# Changing a minibinder against ribosomal protein L14

The target was 50S ribosomal protein L14 from Youngiibacter.

Target sequence: MEDNGMKGCLVVSRKGRDLGKYYIVFEDTDRYFVTLVDGNKHSFDNPKRKNKKHLFVAAGAEEWTIEGLRARDQECMVKIAKLIGLQAKEV

Starting binder sequence: QSQAEIRENMARSYLYYFKKVGSEKAAKYAEQFYEEVKGAKSSKEVKKILKKYAKPFEEVDKEFEELEKAQ

The two are predicted to dock like this:
């Protein structure tokens, strides 16, 4: 029953050097910020901290993503990397 | 999730943000952004649109920050 906030959502950056990059929200830990993963530069050991207002939600969270993030499941991270890679190559 | 649904969600995310700001300028940018993103056919086009709107979004961000300070 716990509120997951943005955890598991696919988001895209709208500001900064990473403008246009996609991420999955890892933790929604306070009013202003989230941590982000992409299965590449930013994974469980190096999540990116970003202000929520600089993100647009591209897709809502799916249960497999939420559960994998909670468990810090490496297979989930591999799937995240593949998902994000497909977004970057979409024509 | 289809690419069309992803783009629709992105447009709605900004429209939601705009409603919190409540200005006519933010509304106009939100509608323009919505129409452009909805019509985009690739992630490359979406990125170009995000870059195009970076300055307009910065103006809206400043307006929102002013409202927060007034609370």
């Amino acid at each position: 029953m716990e509120d997951n906030g943005m955890k598991g959502c696919l988001v895209v950056s709208r500001k900064g050097r990473d403008l246009g990059k996609y991420y999955i929200v890892f933790e929604d830990t306070d009013r202003y910020f989230v941590t982000l993963v992409d299965g590449n530069k930013h994974s469980f050991d190096n999540p990116k901290r970003k202000n929520k207002k600089h993100l647009f939600v591209a897709a809502g969270a799916e249960e497999w993503t939420i559960e994998g993030l909670r468990a810090r499941d490496q297979e989930c991270m591999v799937k995240i990397a593949k998902l994000i890679g497909l977004q970057a190559k979409e024509v | 999730q289809s690419q069309a649904e992803i783009r629709e969600n992105m447009a709605r995310s900004y429209l939601y943000y705009f409603k919190k700001v409540g200005s006519e300028k933010a509304a106009k940018y939100a509608e323009q952004f919505y129409e452009e993103v909805k019509g985009a056919k690739s992630s490359k086009e979406v990125k170009k649109i995000l870059k195009k709107y970076a300055k307009p979004f910065e103006e809206v961000d400043k307006e929102f920050e002013e409202l927060e300070k007034a609370q």

All structures and binding effects described here were computed, not measured.

## Design 1: L to F at position 50

The starting binder served as the first reference. Its L50, in helix 3, lay against target R14, L19 and F56. When L was changed to F, contact with the target was predicted to weaken. No reliable binding arrangement emerged, so the cause was uncertain, though the larger ring may have lacked room.

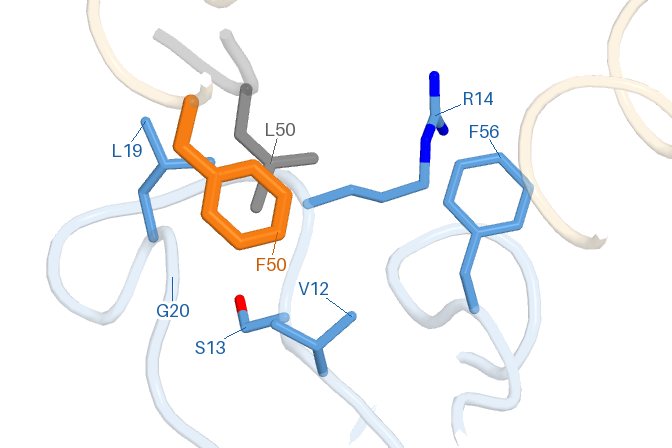
L to F at binder position 50 near target R14, L19 and F56, with the old side chain gray, the new one orange and target residues blue. Throughout, dashed lines are the polar contacts of just the one model drawn; the text goes by what most predictions agree on, which may be fewer bonds.

## Design 2: Y to A at position 14, L to F at position 50, E to A at position 66

In the starting binder, Y14 of helix 1 rested on target F56, L50 met target R14, L19 and F56, and E66 had no lasting partner. Carrying all three changes, the modelled complex appeared far more stable, and this design became the reference.

A14 still touched F56, while F50 kept the leucine's partners and extended to target V12, S13 and G20. Binder R7 gained a salt bridge to target E90, and binder M10 and F18 reached target Y22 and R14, respectively. Since F50 alone had been unfavorable, its companions mattered. Removing the bulky tyrosine plausibly made room for the new ring, but neither alanine was tested separately.

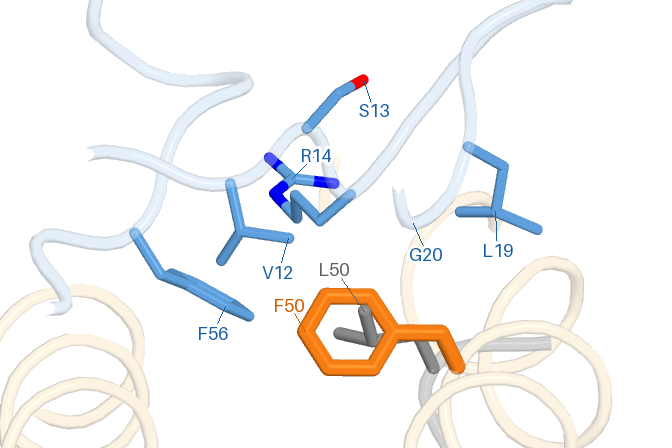
L to F at binder position 50, with target V12, S13, R14, L19, G20 and F56.

## Design 3: I to V at position 6, A to D at position 14, D to S at position 61

Binder I6, in helix 1, grazed target L10, A58 and Q87. A14 touched target F56, and D61 in helix 3 formed salt bridges with target R14 and K15. With these changes, predicted binding was far poorer, and the binder could not be placed reliably. Putting a charge against F56 and removing a partner for the basic loop could both have been costly.

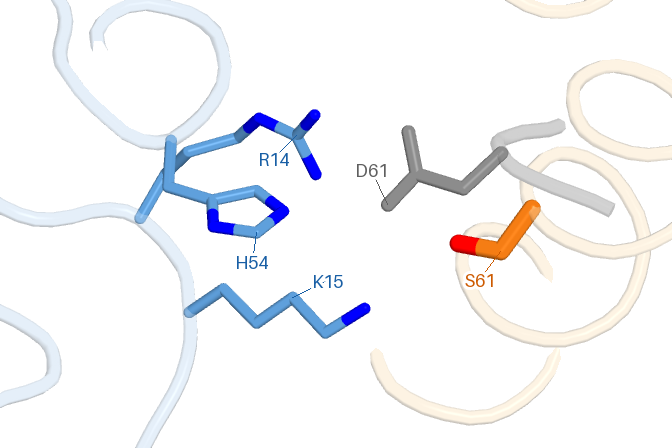
D to S at binder position 61, laid onto the earlier design's pose, with target R14, K15 and H54.

## Design 4: N to V at position 9, F to V at position 50, D to Y at position 61

Binder N9, in helix 1, hydrogen-bonded to the backbone of target A58. F50 covered the patch around target V12, L19 and F56, and D61 paired with target R14 and K15. When all three were replaced, contact was expected to weaken greatly. The model gave no dependable complex. A side-chain hydrogen bond, a broad ring and a negative charge had been removed together, so blame could not be apportioned.

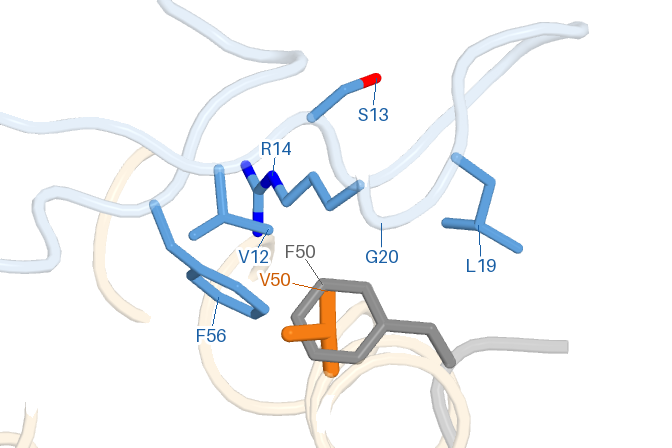
F to V at binder position 50, with target V12, R14, L19 and F56.

## Design 5: R to E at position 7

Binder R7, in helix 1, formed a salt bridge with target E90. Carrying E instead, the computed complex appeared far less stable than the reference. E7 found no consistent partner, and binder S42 and S43 lost contacts with target V91 and Q87. Two like charges probably repelled, loosening the hold on the target's C-terminal stretch.

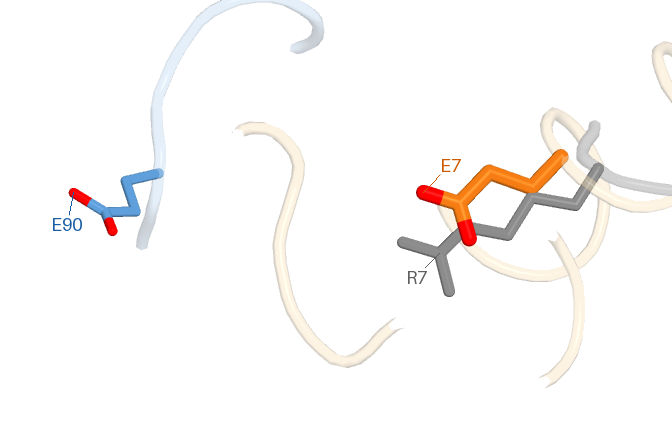
R to E at binder position 7, with target E90.

## Design 6: I to V at position 6

Binder I6 made only light contact with target L10, A58 and Q87. With V there, predicted binding was poorer. V6 actually sat more snugly, against target L10, Y22 and Q87. However, binder Q3 traded its hydrogen bond to target Q87 for one to the L86 backbone, and binder S42 and S43 lost contacts with target V91 and E90. The closer local fit may have come at the neighbors' expense.

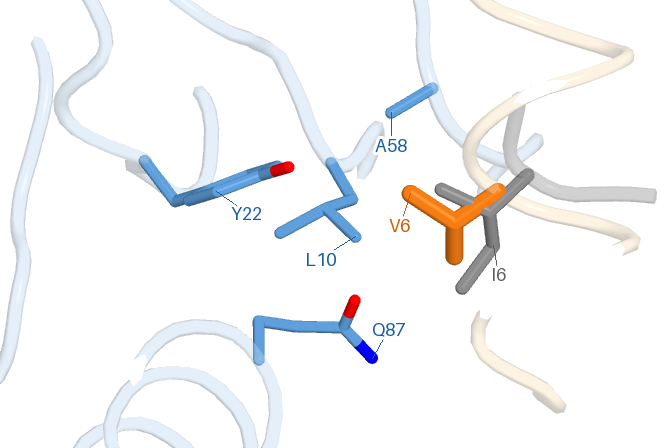
I to V at binder position 6, with target L10, Y22, A58 and Q87.

## Design 7: Q to E at position 1, E to R at position 5, F to L at position 33

The binder's N-terminal Q1 lay against target A59, E5 in helix 1 brushed target A58, and F33 in helix 2 met target F56. When these changes were applied, contact was predicted to weaken sharply. No trustworthy arrangement was found. Losing an aromatic neighbor of F56 was one possible cause, inseparable from the two changes in charge.

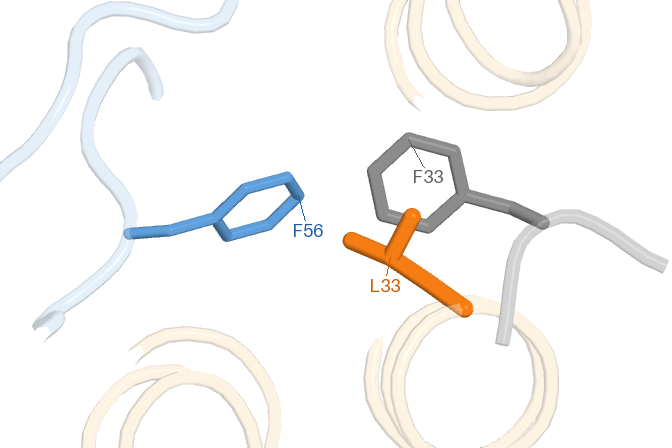
F to L at binder position 33, with target F56.

## Design 8: Y to F at position 17, V to L at position 46, F to Q at position 50

Binder Y17, in helix 1, rested on target K53. In helix 3, V46 skimmed target Y22 and F50 filled the patch beside target F56. Carrying these changes, the modelled complex appeared much less stable.

F17 had no lasting contact, and L46 still only skimmed Y22. Q50 lost R14 and F56 and merely brushed the rest of the patch, while the bridge from binder R7 to target E90 disappeared. A polar amide seemed a poor substitute for the ring, although that change was not isolated.

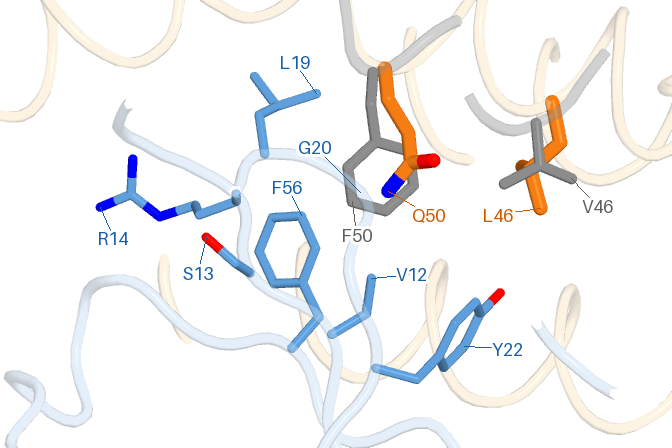
F to Q at binder position 50 and V to L at position 46, with target V12, L19, Y22 and F56.

## Design 9: I to T at position 6, A to L at position 14, F to S at position 33

Binder I6 lay loosely by target L10, A58 and Q87, while A14 and F33 both touched target F56. With the three replacements, computed binding was far poorer.

T6 hydrogen-bonded to Q87 and L14 still met F56, but S33 no longer held the target. The binder shifted, and its Q3 and R7 lost target E90. Extra bulk at position 14 or the missing ring at position 33 may have moved it.

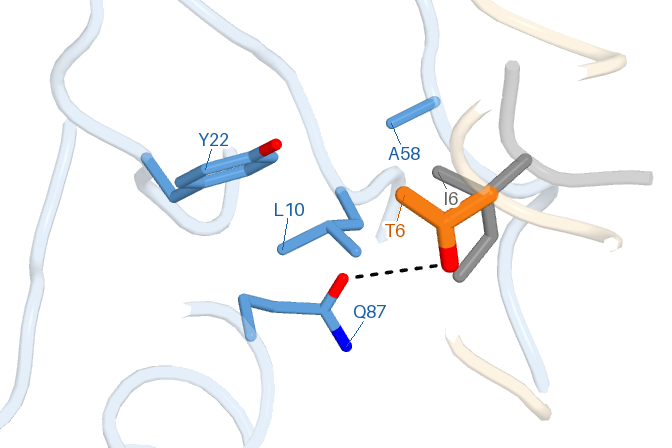
I to T at binder position 6, with target L10, Y22, A58 and Q87.

## Design 10: S to W at position 13, F to M at position 33, K to W at position 47

Binder S13, in helix 1, lay against target F56 and V57 and hydrogen-bonded to the V57 backbone. F33 touched target F56, and K47 in helix 3 grazed target L19. When all three were changed, contact was expected to weaken greatly. The binder's placement became uncertain. Tryptophan was probably too large for the serine's close-fitting site, though the other changes could have contributed.

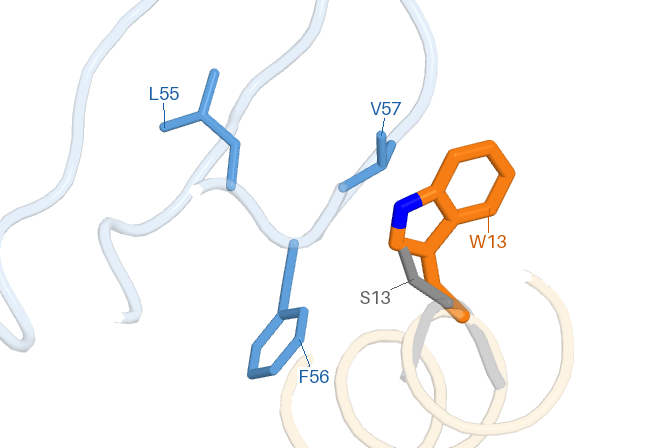
S to W at binder position 13, with target L55, F56 and V57.

## Design 11: S to A at position 13

This change removed only the hydroxyl through which binder S13 bonded to the backbone of target V57. Carrying it, the predicted complex appeared far less stable than the reference. A13 retained F56 but lost V57, and the backbone hydrogen bond between binder M10 and V57 also vanished. Small size was apparently not enough, and the hydroxyl likely held helix 1 against the target strand.

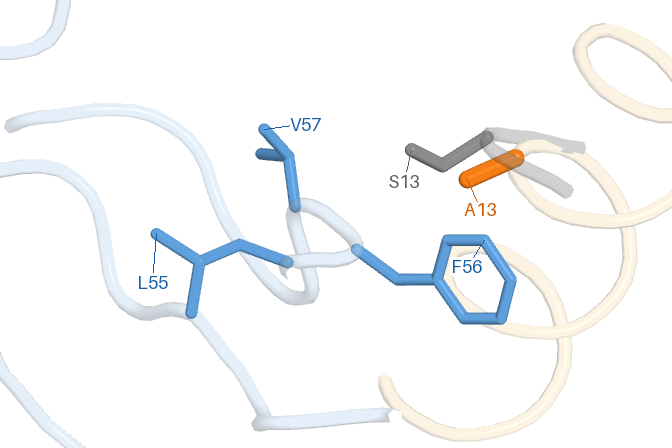
S to A at binder position 13, with target L55, F56 and V57.

## Design 12: A to L at position 54

Binder A54, in helix 3, only just reached target L19. With L in its place, predicted binding was poorer. L54 fitted against L19, but binder F18 lost target R14 and F56, and binder S43 lost a hydrogen bond to the target E90 backbone. The added bulk may have displaced more useful contacts than it supplied.

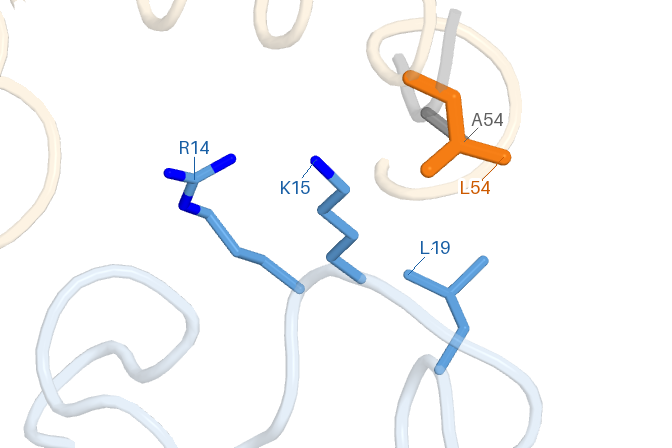
A to L at binder position 54, with target R14, K15 and L19.

## Design 13: S to R at position 43

Binder S43, at the start of helix 3, hydrogen-bonded to the target Q87 backbone and to both the backbone and side chain of target E90. When R was introduced, contact was predicted to weaken greatly.

R43 kept the Q87 bond and reached target Y22 and A88, but lost E90, as did binder R7. An opposite charge was no guarantee of pairing: the site seemed to need a short hydrogen-bonding side chain.

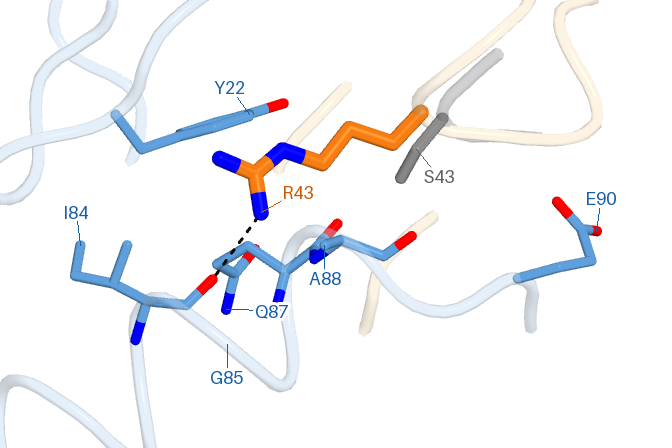
S to R at binder position 43, with target Y22, Q87, A88 and E90.

## Design 14: Q to I at position 1

Binder Q1, in the N-terminal loop, rested on target A59. Carrying I there, the modelled complex appeared less stable. I1 only brushed A58 and A59. A branched hydrophobic group may have found little to bury at the chain end, but so small a contact difference explained little.

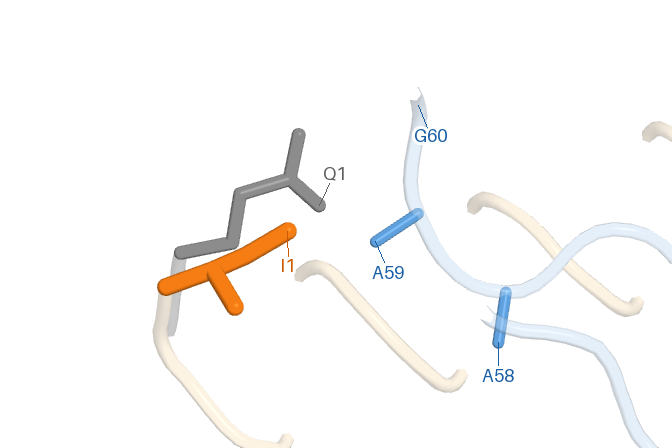
Q to I at binder position 1, with target A58, A59 and G60.

## Design 15: S to G at position 43

Binder S43 held target Q87 and E90 through side-chain and backbone hydrogen bonds. With G there, predicted binding was poorer, though less severely than with R. G43 retained only a bond from its backbone to E90. Glycine probably avoided the crowding of arginine but could not replace the serine hydroxyl.

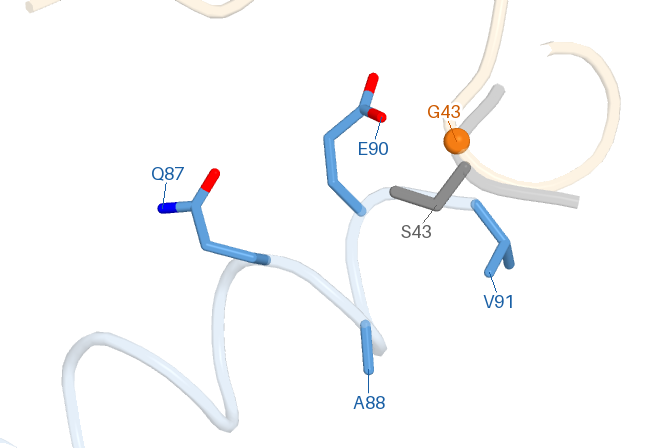
S to G at binder position 43, with target Q87, A88, E90 and V91.

## Design 16: M to I at position 10

Binder M10, in helix 1, lay against target V12, Y22 and A58, with its backbone bonded to that of target V57. When M was changed to I, contact was predicted to strengthen, and this design became the reference.

I10 kept V12, A58 and the backbone bond, and exchanged Y22 for F56. Binder S43 gained a hydrogen bond to target Q87 while losing one to the E90 backbone. The compact, less flexible isoleucine plausibly fitted this hydrophobic strand surface better.

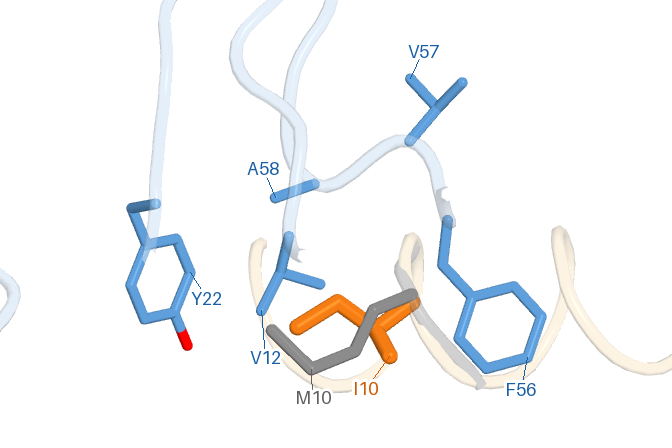
M to I at binder position 10, with target V12, Y22, F56, V57 and A58.

## Design 17: Y to F at position 17

Binder Y17 rested on target K53. Carrying F there, the computed complex appeared more stable than the I10 reference, and this design replaced it.

F17 lay against target R14 and F56. Binder I10 gained target Y22 but lost its backbone bond to V57, and binder F18 lost target R14. Without its hydroxyl, the ring may have settled more readily beside F56. The same change had appeared in design 8, where its companions or the different background presumably masked any benefit.

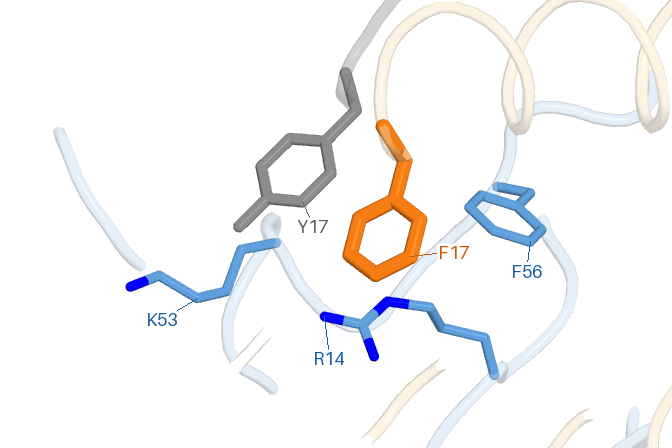
Y to F at binder position 17, with target R14, K53 and F56.

## Design 18: I to T at position 10

Binder I10 now touched target V12, Y22, F56 and A58. With T there, predicted binding was far poorer, and the reference stood. T10 kept only F56, and binder Q1 and S43 lost contacts with target A59 and Q87. Threonine is branched like isoleucine but smaller and polar, which suggested that hydrophobic bulk mattered more than branching alone.

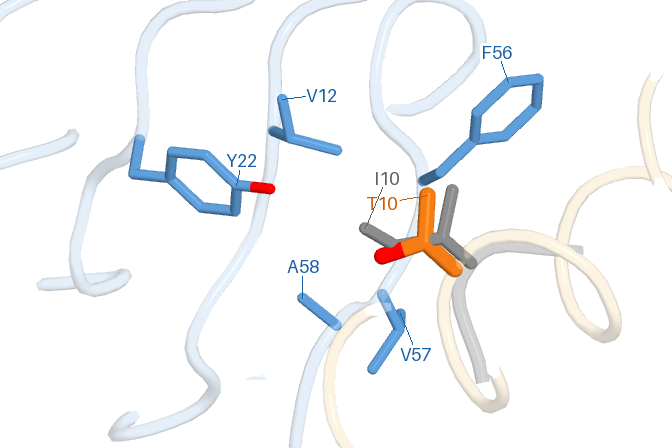
I to T at binder position 10, with target V12, Y22, F56, V57 and A58.

## What the predictions favored

Design 17 was the best overall, with a confidently modelled interface and far better predicted binding than the start. It carried I10, A14, F17, F50 and A66.

Final binder sequence: QSQAEIRENIARSALYFFKKVGSEKAAKYAEQFYEEVKGAKSSKEVKKIFKKYAKPFEEVDKEFEALEKAQ

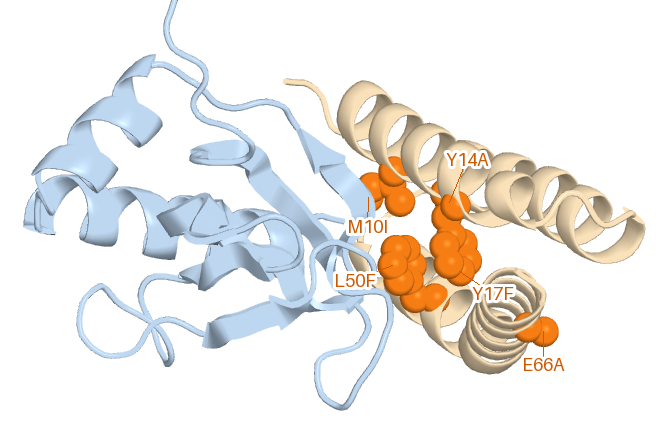
The whole final complex, with the target pale blue, the binder pale orange and side chains that differ from the start as orange spheres.

The predictions favored a closely fitted hydrophobic cluster around target F56, extending to V12 and L19. The binder supplied I10 and the rings of F17, F33, F50 and F57. F50 helped only in the design that also introduced A14 and A66, probably because position 14 had to be small. F33 was changed only alongside other residues, and F57 never was, so their individual value remained uncertain.

Around that cluster, the predictions favored precise polar partners: binder S13 for the target V57 backbone, S43 for target Q87 and E90, and R7 for E90. Binder N9 bonded to the target A58 backbone and D61 paired with target R14 and K15, though neither was tested alone.

The changes to avoid, by these predictions, were a negative charge at binder position 7, loss of either serine hydroxyl, a small polar residue at position 10 and probably a small or polar one at position 50. V6, I1 and L54 were also disfavored, and V6 and L54 showed that a closer local contact could cost more elsewhere than it gained.